# Nanobody variants against the antitoxin HigA

The starting design was a 126-residue nanobody that lay against the antitoxin HigA of Acaryochloris, using its framework as well as its CDR loops. All structures and effects described here were computed, and none was measured.

Target sequence: MRMHDPAHPGEILQEFYMEPYGLSARDFAKRLGVSHSTVARVVSQQTAVSADMALRLEKAVGLSAETWLGMQKNRDLWLASQADTHEEIEAIDFDQLAIAG

Starting binder: EVQLVESGGGVVQPGGSLRLSCAASGFTLSEYLAYWYRQAAGIERELIASITMDGITASVKSVKGRFTISRDNSENTMYLQMNSLRAEDTGLYYCAKRNRPGGVIGRGYGGDDPYWGQGTLVTVSS

Backbone model:
């Protein structure tokens, strides 16, 4: 079972850490030490949170870098699974292979 | 001893409502950024709502308009009102708090993942 329609980390950033405090993408970028366009692309969900961005967010907002990357992973897996679940691929029976070998 | 104890979970039909409670003891809940998370079986916990020390709330778009987070400081208790429940809302619901007191969103320390309760089970099935 996979997380259903999980929020992109950009949604979390916008909804939980920017909008309630009136922080624009420009204001937030200055605090993170990145370009305005970098924050804008993440918030608009046009780009993934990178490991470097996750480390900056960990410092600025308090959720661990692992948490930010985990949100990205979950969103990516959900979107991919909506496109194709790859049901044609058979599970490898490693126990059967070990007996034969 | 610091504790967060969730209650109010149960079995409901799609479209139904539940009110979850999170009773805090050993600390003052309103001094911390507090959260609701949920976890479906075999999946990581998902942040769905938060409330700041000043009472500012936020939620993910998938629950916005359906779920409402609130806090009663006199009871040291946080709530999640869940309306229009769907099958994909099924899971274990945790309340959580930031480990360090203080810190408005945007003023926190890095690496401060939440302290967790034990969870309350919500099952949405027909």
């Amino acid at each position: 079972m996979r997380m259903h329609d999980p929020a992109h980390p950009g949604e979390i950033l916008q909804e939980f850490y920017m909008e309630p405090y009136g922080l624009s993408a420009r204001d937030f970028a200055k605090r993170l030490g990145v370009s305005h366009s970098t924050v804008a692309r993440v918030v608009s969900q046009q780009t993934a949170v990178s490991a470097d961005m996750a480390l900056r967010l960990e410092k600025a907002v308090g959720l661990s870098a692992e948490t930010w990357l985990g949100m990205q992973k979950n969103r990516d897996l959900w979107l991919a699974s909506q496109a194709d679940t790859h049901e044609e691929i058979e599970a490898i029976d490693f126990d059967q292979l070990a007996i034969a070998g | 001893e610091v504790q967060l104890v969730e209650s109010g979970g149960g079995v409901v039909q799609p479209g139904g409502s539940l009110r979850l409670s999170c009773a805090a003891s050993g600390f003052t809940l309103s001094e911390y950024l507090a959260y609701w998370y949920r976890q479906a079986a075999g999946i990581e916990r998902e942040l769905i709502a938060s409330i700041t020390m000043d009472g500012i709330t936020a939620s993910v778009k998938s629950v916005k308009g359906r779920f409402t987070i609130s806090r009663d400081n006199s009871e040291n208790t946080m709530y999640l009102q869940m309306n229009s429940l769907r099958a994909e809302d099924t899971g274990l619901y945790y309340c959580a708090k930031r480990n360090r007191p203080g810190g408005v969103i945007g003023r926190g320390y890095g690496g401060d993942d939440p302290y967790w309760g034990q969870g309350t089970l919500v099952t949405v099935s027909s």

Numbering is sequential along each chain and follows no antibody scheme. Residues belong to the binder unless identified as the target's.

Framework residues L47 and V60, with S50 and A58 of CDR2, surrounded target F16. I43 rested on the target's N-terminus, while E44 and K64 formed salt bridges with target K73 and E15, respectively. CDR3 made hydrogen bonds along the target stretch from E58 to T67.

1. The I56->E variant, altered in CDR2, was predicted to engage the target more strongly than the starting design did, and it became the running best. Both side chains lay against target P20, while D112 lost its backbone hydrogen bond to target G62. These contacts do not explain the gain, though a polar residue may suit this position better than a hydrophobic one.

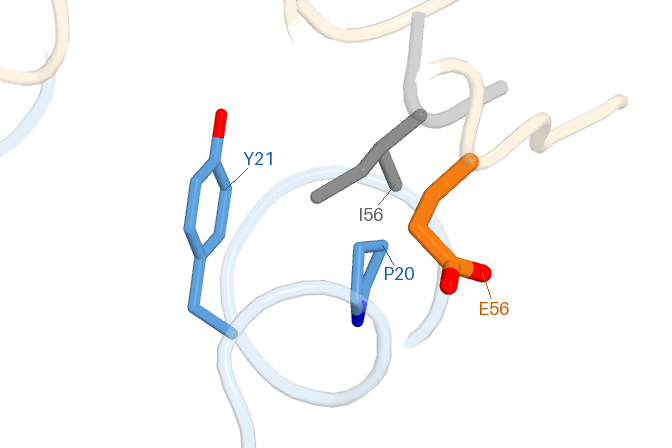
I56->E beside target P20 and Y21, with the old side chain gray, the new one orange and target residues blue. Dashes in these pictures mark polar contacts in a single prediction; a bond that most other predictions lack is treated as absent in the text.

2. Predicted binding after S50->I, in CDR2, deteriorated sharply. Serine had sat against target F16, but the isoleucine variant could not be placed reliably on the target. The larger side chain may have been too bulky for the space beside that ring.

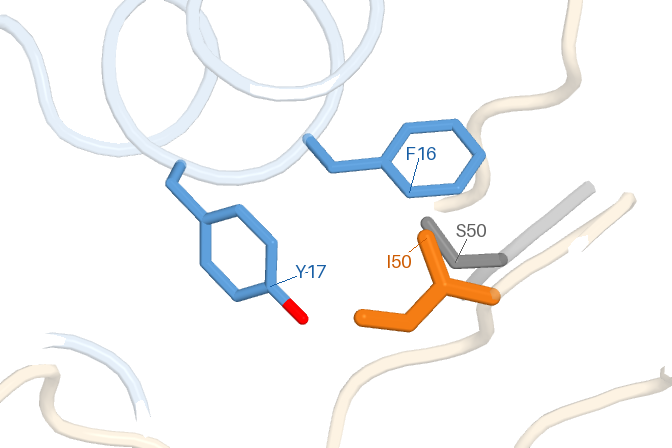
S50->I with target F16 and Y17.

3. On the prediction, D112->Y in CDR3 made binding stronger, and the mutation was carried forward. Aspartate had held no steady contact in the running best. Tyrosine lay across target E58, K59, G62, L63 and S64, hydrogen-bonded to target K59 and paired its backbone with that of target L63. Y35 also gained contact with target Y17. The broad ring probably covered surface that aspartate could not reach.

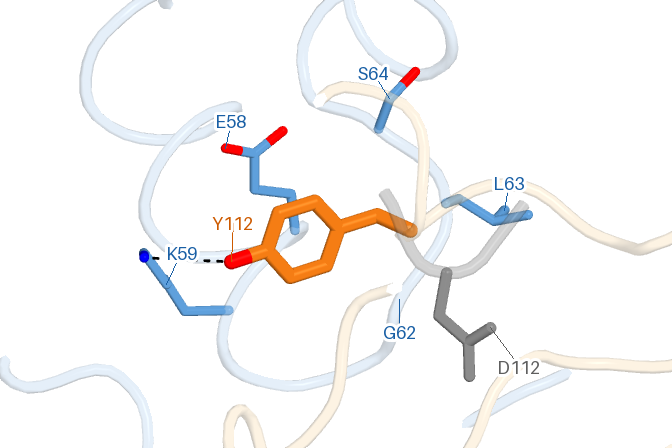
D112->Y with target E58, K59, G62, L63 and S64.

4. The G103->T variant was predicted to engage the target about as strongly as the running best did, and it was not kept. Neither residue at this CDR3 position made a lasting contact, so the added side chain apparently contributed little. Y112 stopped packing against target K59, at no evident cost.

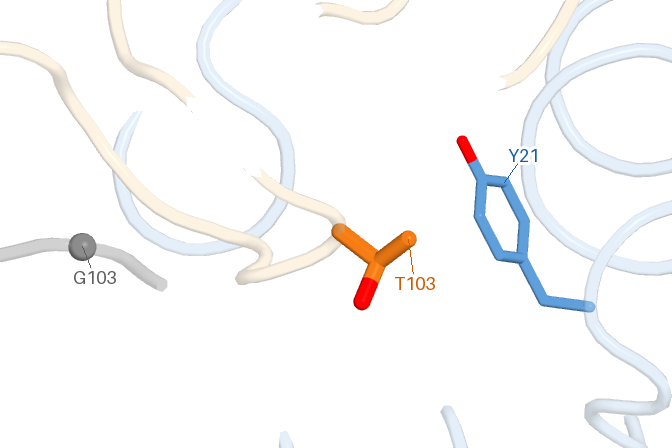
G103->T with target Y21, the old binder superimposed on the new pose.

5. Modelled binding after Y112->F deteriorated. Phenylalanine retained only the packing against target E58 and S64, without the hydrogen bonds to target K59 and L63, and Y35 no longer rested on target Y17. Since the two side chains differ only by a hydroxyl, that group probably helped seat the ring.

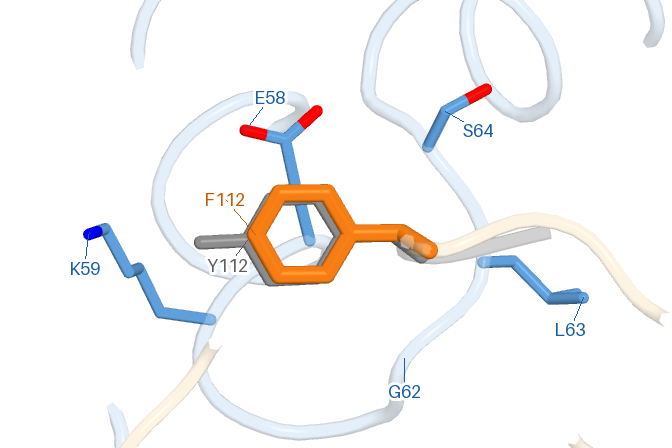
Y112->F with target E58, K59, G62, L63 and S64.

6. On the prediction, V104->Y in CDR3 made binding little different, and valine was retained. Neither side chain engaged the target steadily, suggesting that an aromatic ring adds little without a surface to meet. Packing of Y35 on target Y17 and of Y112 on target G62 lapsed without a clear penalty.

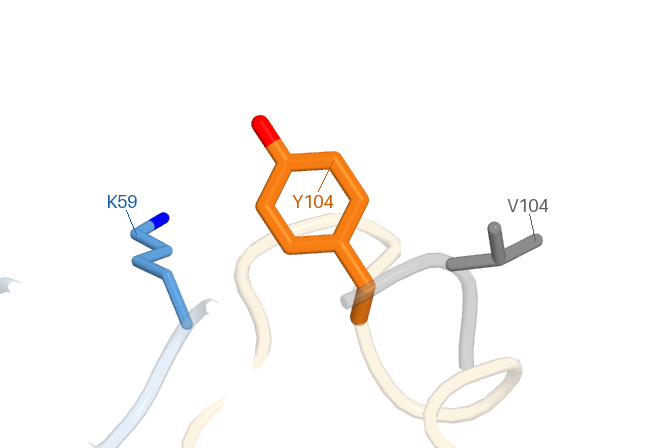
V104->Y with target K59, the old binder superimposed on the new pose.

7. The Y112->K variant was predicted to engage the target far less strongly than the running best did. No dependable arrangement of the complex emerged, so its contacts could not be compared. A flexible cation may have been a poor substitute for the ring, especially near the positive charge of target K59.

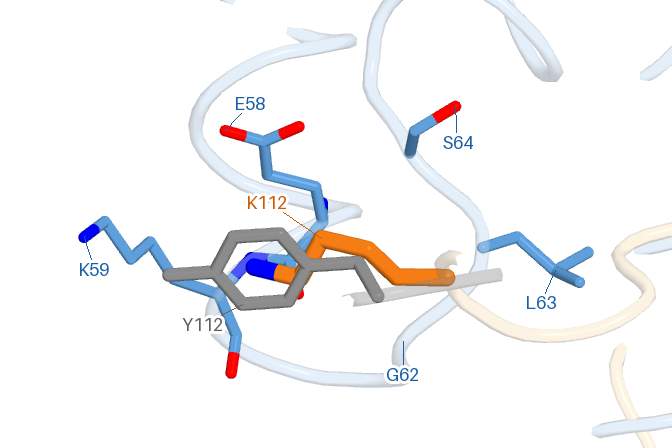
Y112->K with target E58, K59, G62, L63 and S64, the variant superimposed on the earlier design's pose.

8. Computed binding after E56->K improved, and this variant became the running best. Lysine leaned on target P20 just as glutamate had, so the contacts offer no explanation. A positive charge might better complement a target that is somewhat acidic overall, but no new salt bridge appeared.

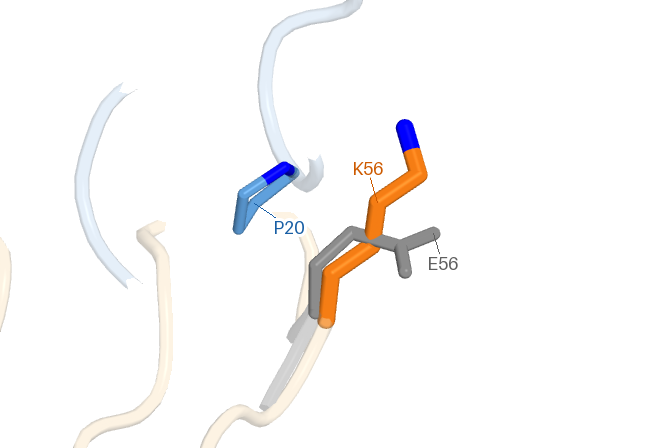
E56->K with target P20.

9. On the prediction, Y112->D, a return to the starting residue, made binding weaker. Aspartate formed only a backbone hydrogen bond with target G62, and neighboring D113 lost its packing against target S64. That backbone link apparently could not replace the broad contact of tyrosine.

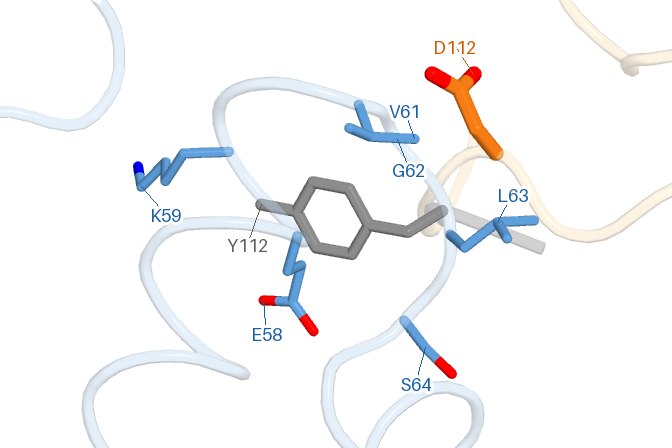
Y112->D with target E58, K59, V61, G62, L63 and S64.

10. The Y112->N variant was expected to engage the target less strongly than the running best did. Asparagine merely grazed target G62, D113 lost its hydrogen bonds to target S64, and L33 parted from target Y17. K56 gained a hydrogen bond to the backbone of target P20, but a short amide seemed unable to support CDR3 as the ring had.

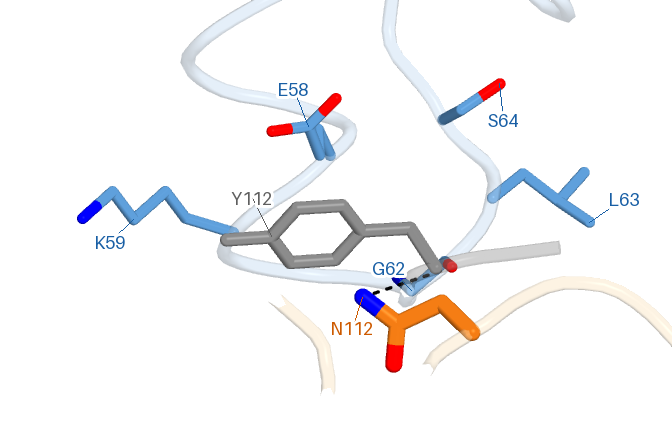
Y112->N with target E58, K59, G62, L63 and S64.

11. Predicted binding after Y35->N, in CDR1, deteriorated. Tyrosine had packed against target Y17 and hydrogen-bonded to it, whereas asparagine, probably too short, made no stable contact. L33 also left target Y17, and Y112 lost its hydrogen bonds to target K59 and L63, although K56 bonded to the backbone of target P20. Y35 may therefore have steadied the interface beyond its own partner.

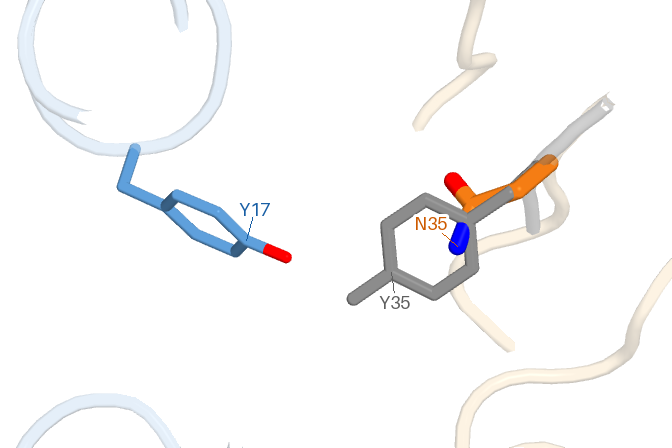
Y35->N with target Y17.

12. In the model, Y112->S made binding weaker. Serine only brushed target L63 and S64, and a hydrogen bond from K56 to the backbone of target P20 did not make up the difference. A hydroxyl seemed of little use here without the reach and surface of the ring.

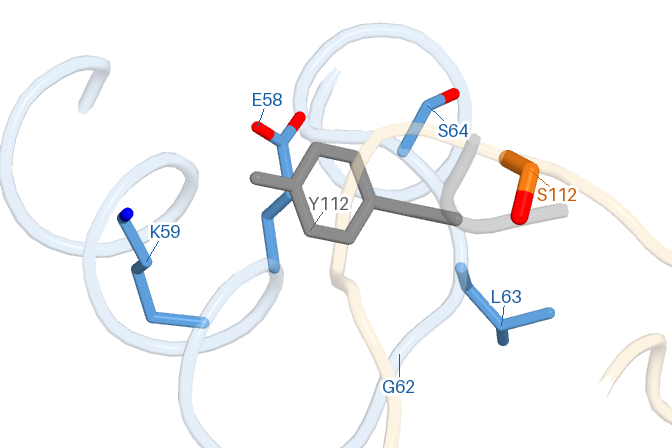
Y112->S with target E58, K59, G62, L63 and S64.

13. The S59->K variant, altered in CDR2, was predicted to engage the target about as strongly as the running best did, and it was set aside. Both residues made only glancing contact with target E11 and F16. The new lysine found no salt bridge, and the existing one between K64 and target E15 was lost.

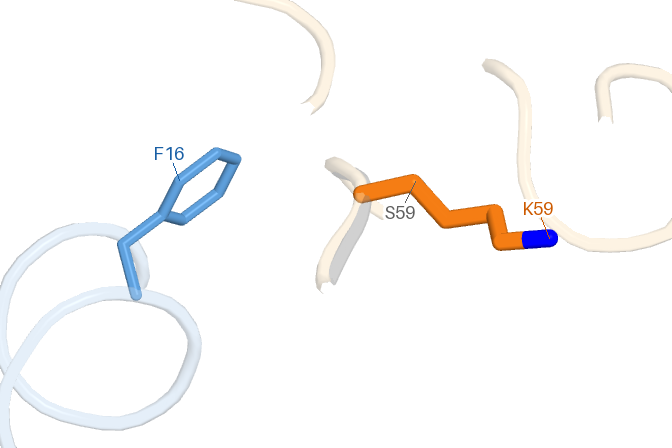
S59->K with target F16.

14. Modelled binding after L33->F, in CDR1, deteriorated. Leucine had touched target Y17, and phenylalanine reached both Y17 and Y21 of the target. The added contact does not account for the decline, though the larger, stiffer side chain may have fitted less comfortably.

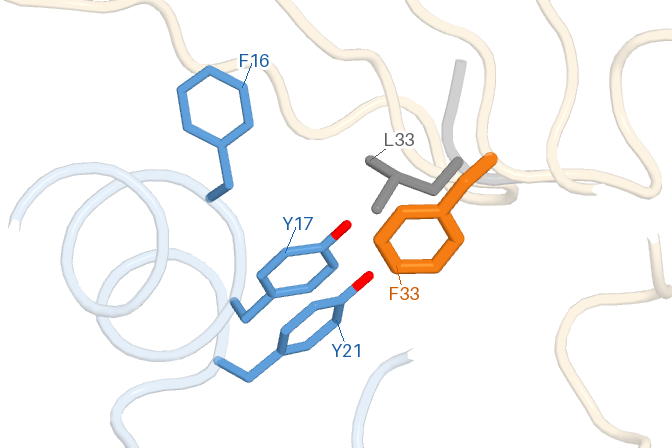
L33->F with target F16, Y17 and Y21.

15. On the prediction, D113->G in CDR3 made binding much weaker. Aspartate had packed against target L63 and S64 and hydrogen-bonded to the target's S64 backbone and its S64 and T67 side chains. Glycine kept none of this and may also have loosened the loop. L33, T52 and Y112 lost their packing on target Y17, Y21 and E58, respectively, while K56 gained a hydrogen bond to the backbone of target P20.

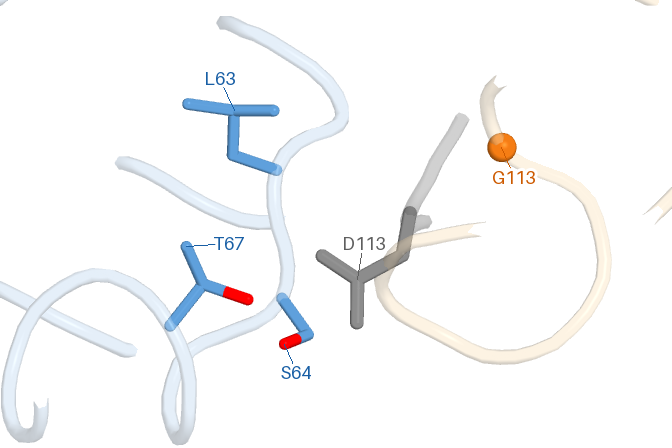
D113->G with target L63, S64 and T67.

16. The S50->T variant was predicted to engage the target about as strongly as the running best did, and serine was retained. Threonine likewise sat against target F16, suggesting room for an extra methyl group. K56 hydrogen-bonded to the backbone of target P20, while P114 lost contact with target L63.

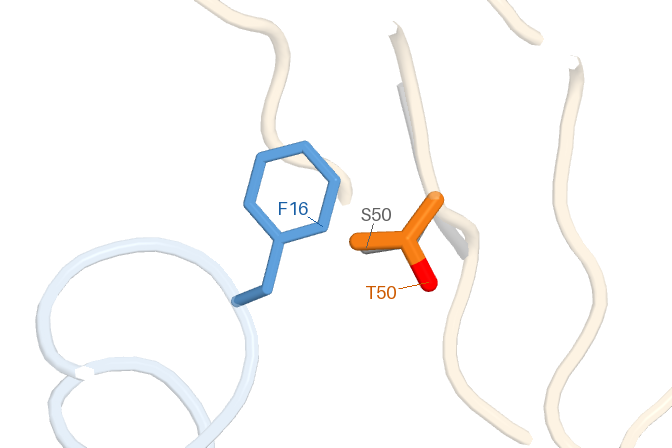
S50->T with target F16.

17. Computed binding after D113->S deteriorated. Serine maintained no contact with the target, and Y112 lost its hydrogen bonds to target K59 and L63 along with its packing on the latter. K56 again bonded to the backbone of target P20. A short hydroxyl side chain apparently could not bridge target S64 and T67 as the carboxylate had.

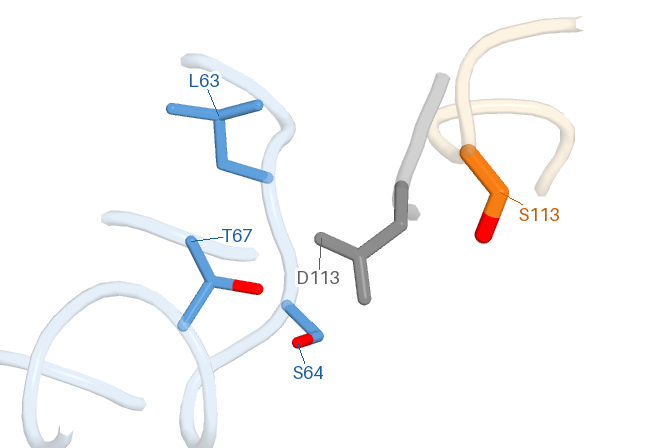
D113->S with target L63, S64 and T67.

The best design overall was variant 8, which differed from the start by I56->K and D112->Y. It was predicted to bind far better than the starting design, and its interface was modelled with confidence.

Final binder: EVQLVESGGGVVQPGGSLRLSCAASGFTLSEYLAYWYRQAAGIERELIASITMDGKTASVKSVKGRFTISRDNSENTMYLQMNSLRAEDTGLYYCAKRNRPGGVIGRGYGGYDPYWGQGTLVTVSS

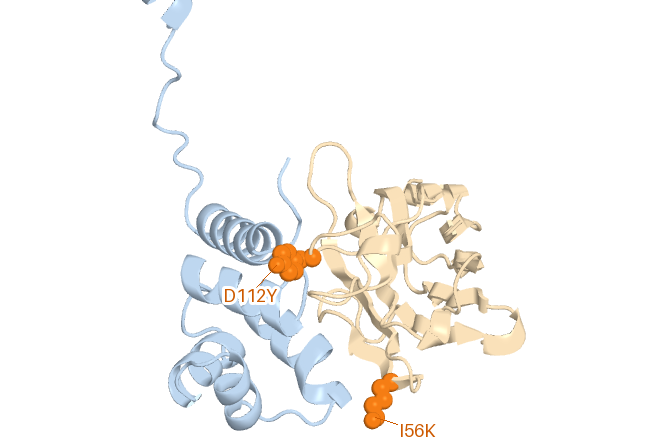
The whole final complex, with the target pale blue, the binder pale orange and side chains that differ from the start as orange spheres.

The predictions favor a binder that holds the target stretch from E58 to T67 with tyrosine at position 112 and aspartate at 113. Position 112 appears to need both ring and hydroxyl, since phenylalanine, small polar residues and especially lysine all fared worse. Position 113 appears to need a side chain that can accept hydrogen bonds from target S64 and T67, which neither serine nor glycine did.

Around target F16, Y17 and P20, the predictions favor tyrosine at 35, leucine over phenylalanine at 33, and serine or threonine at 50, where isoleucine is best avoided. At 56, lysine ranked above glutamate, and glutamate above isoleucine. The framework contacts of I43, E44, L47, V60 and K64 were present in both the starting and final designs, but those positions were never varied. Larger side chains at 59, 103 and 104, which scarcely met the target, brought no predicted gain.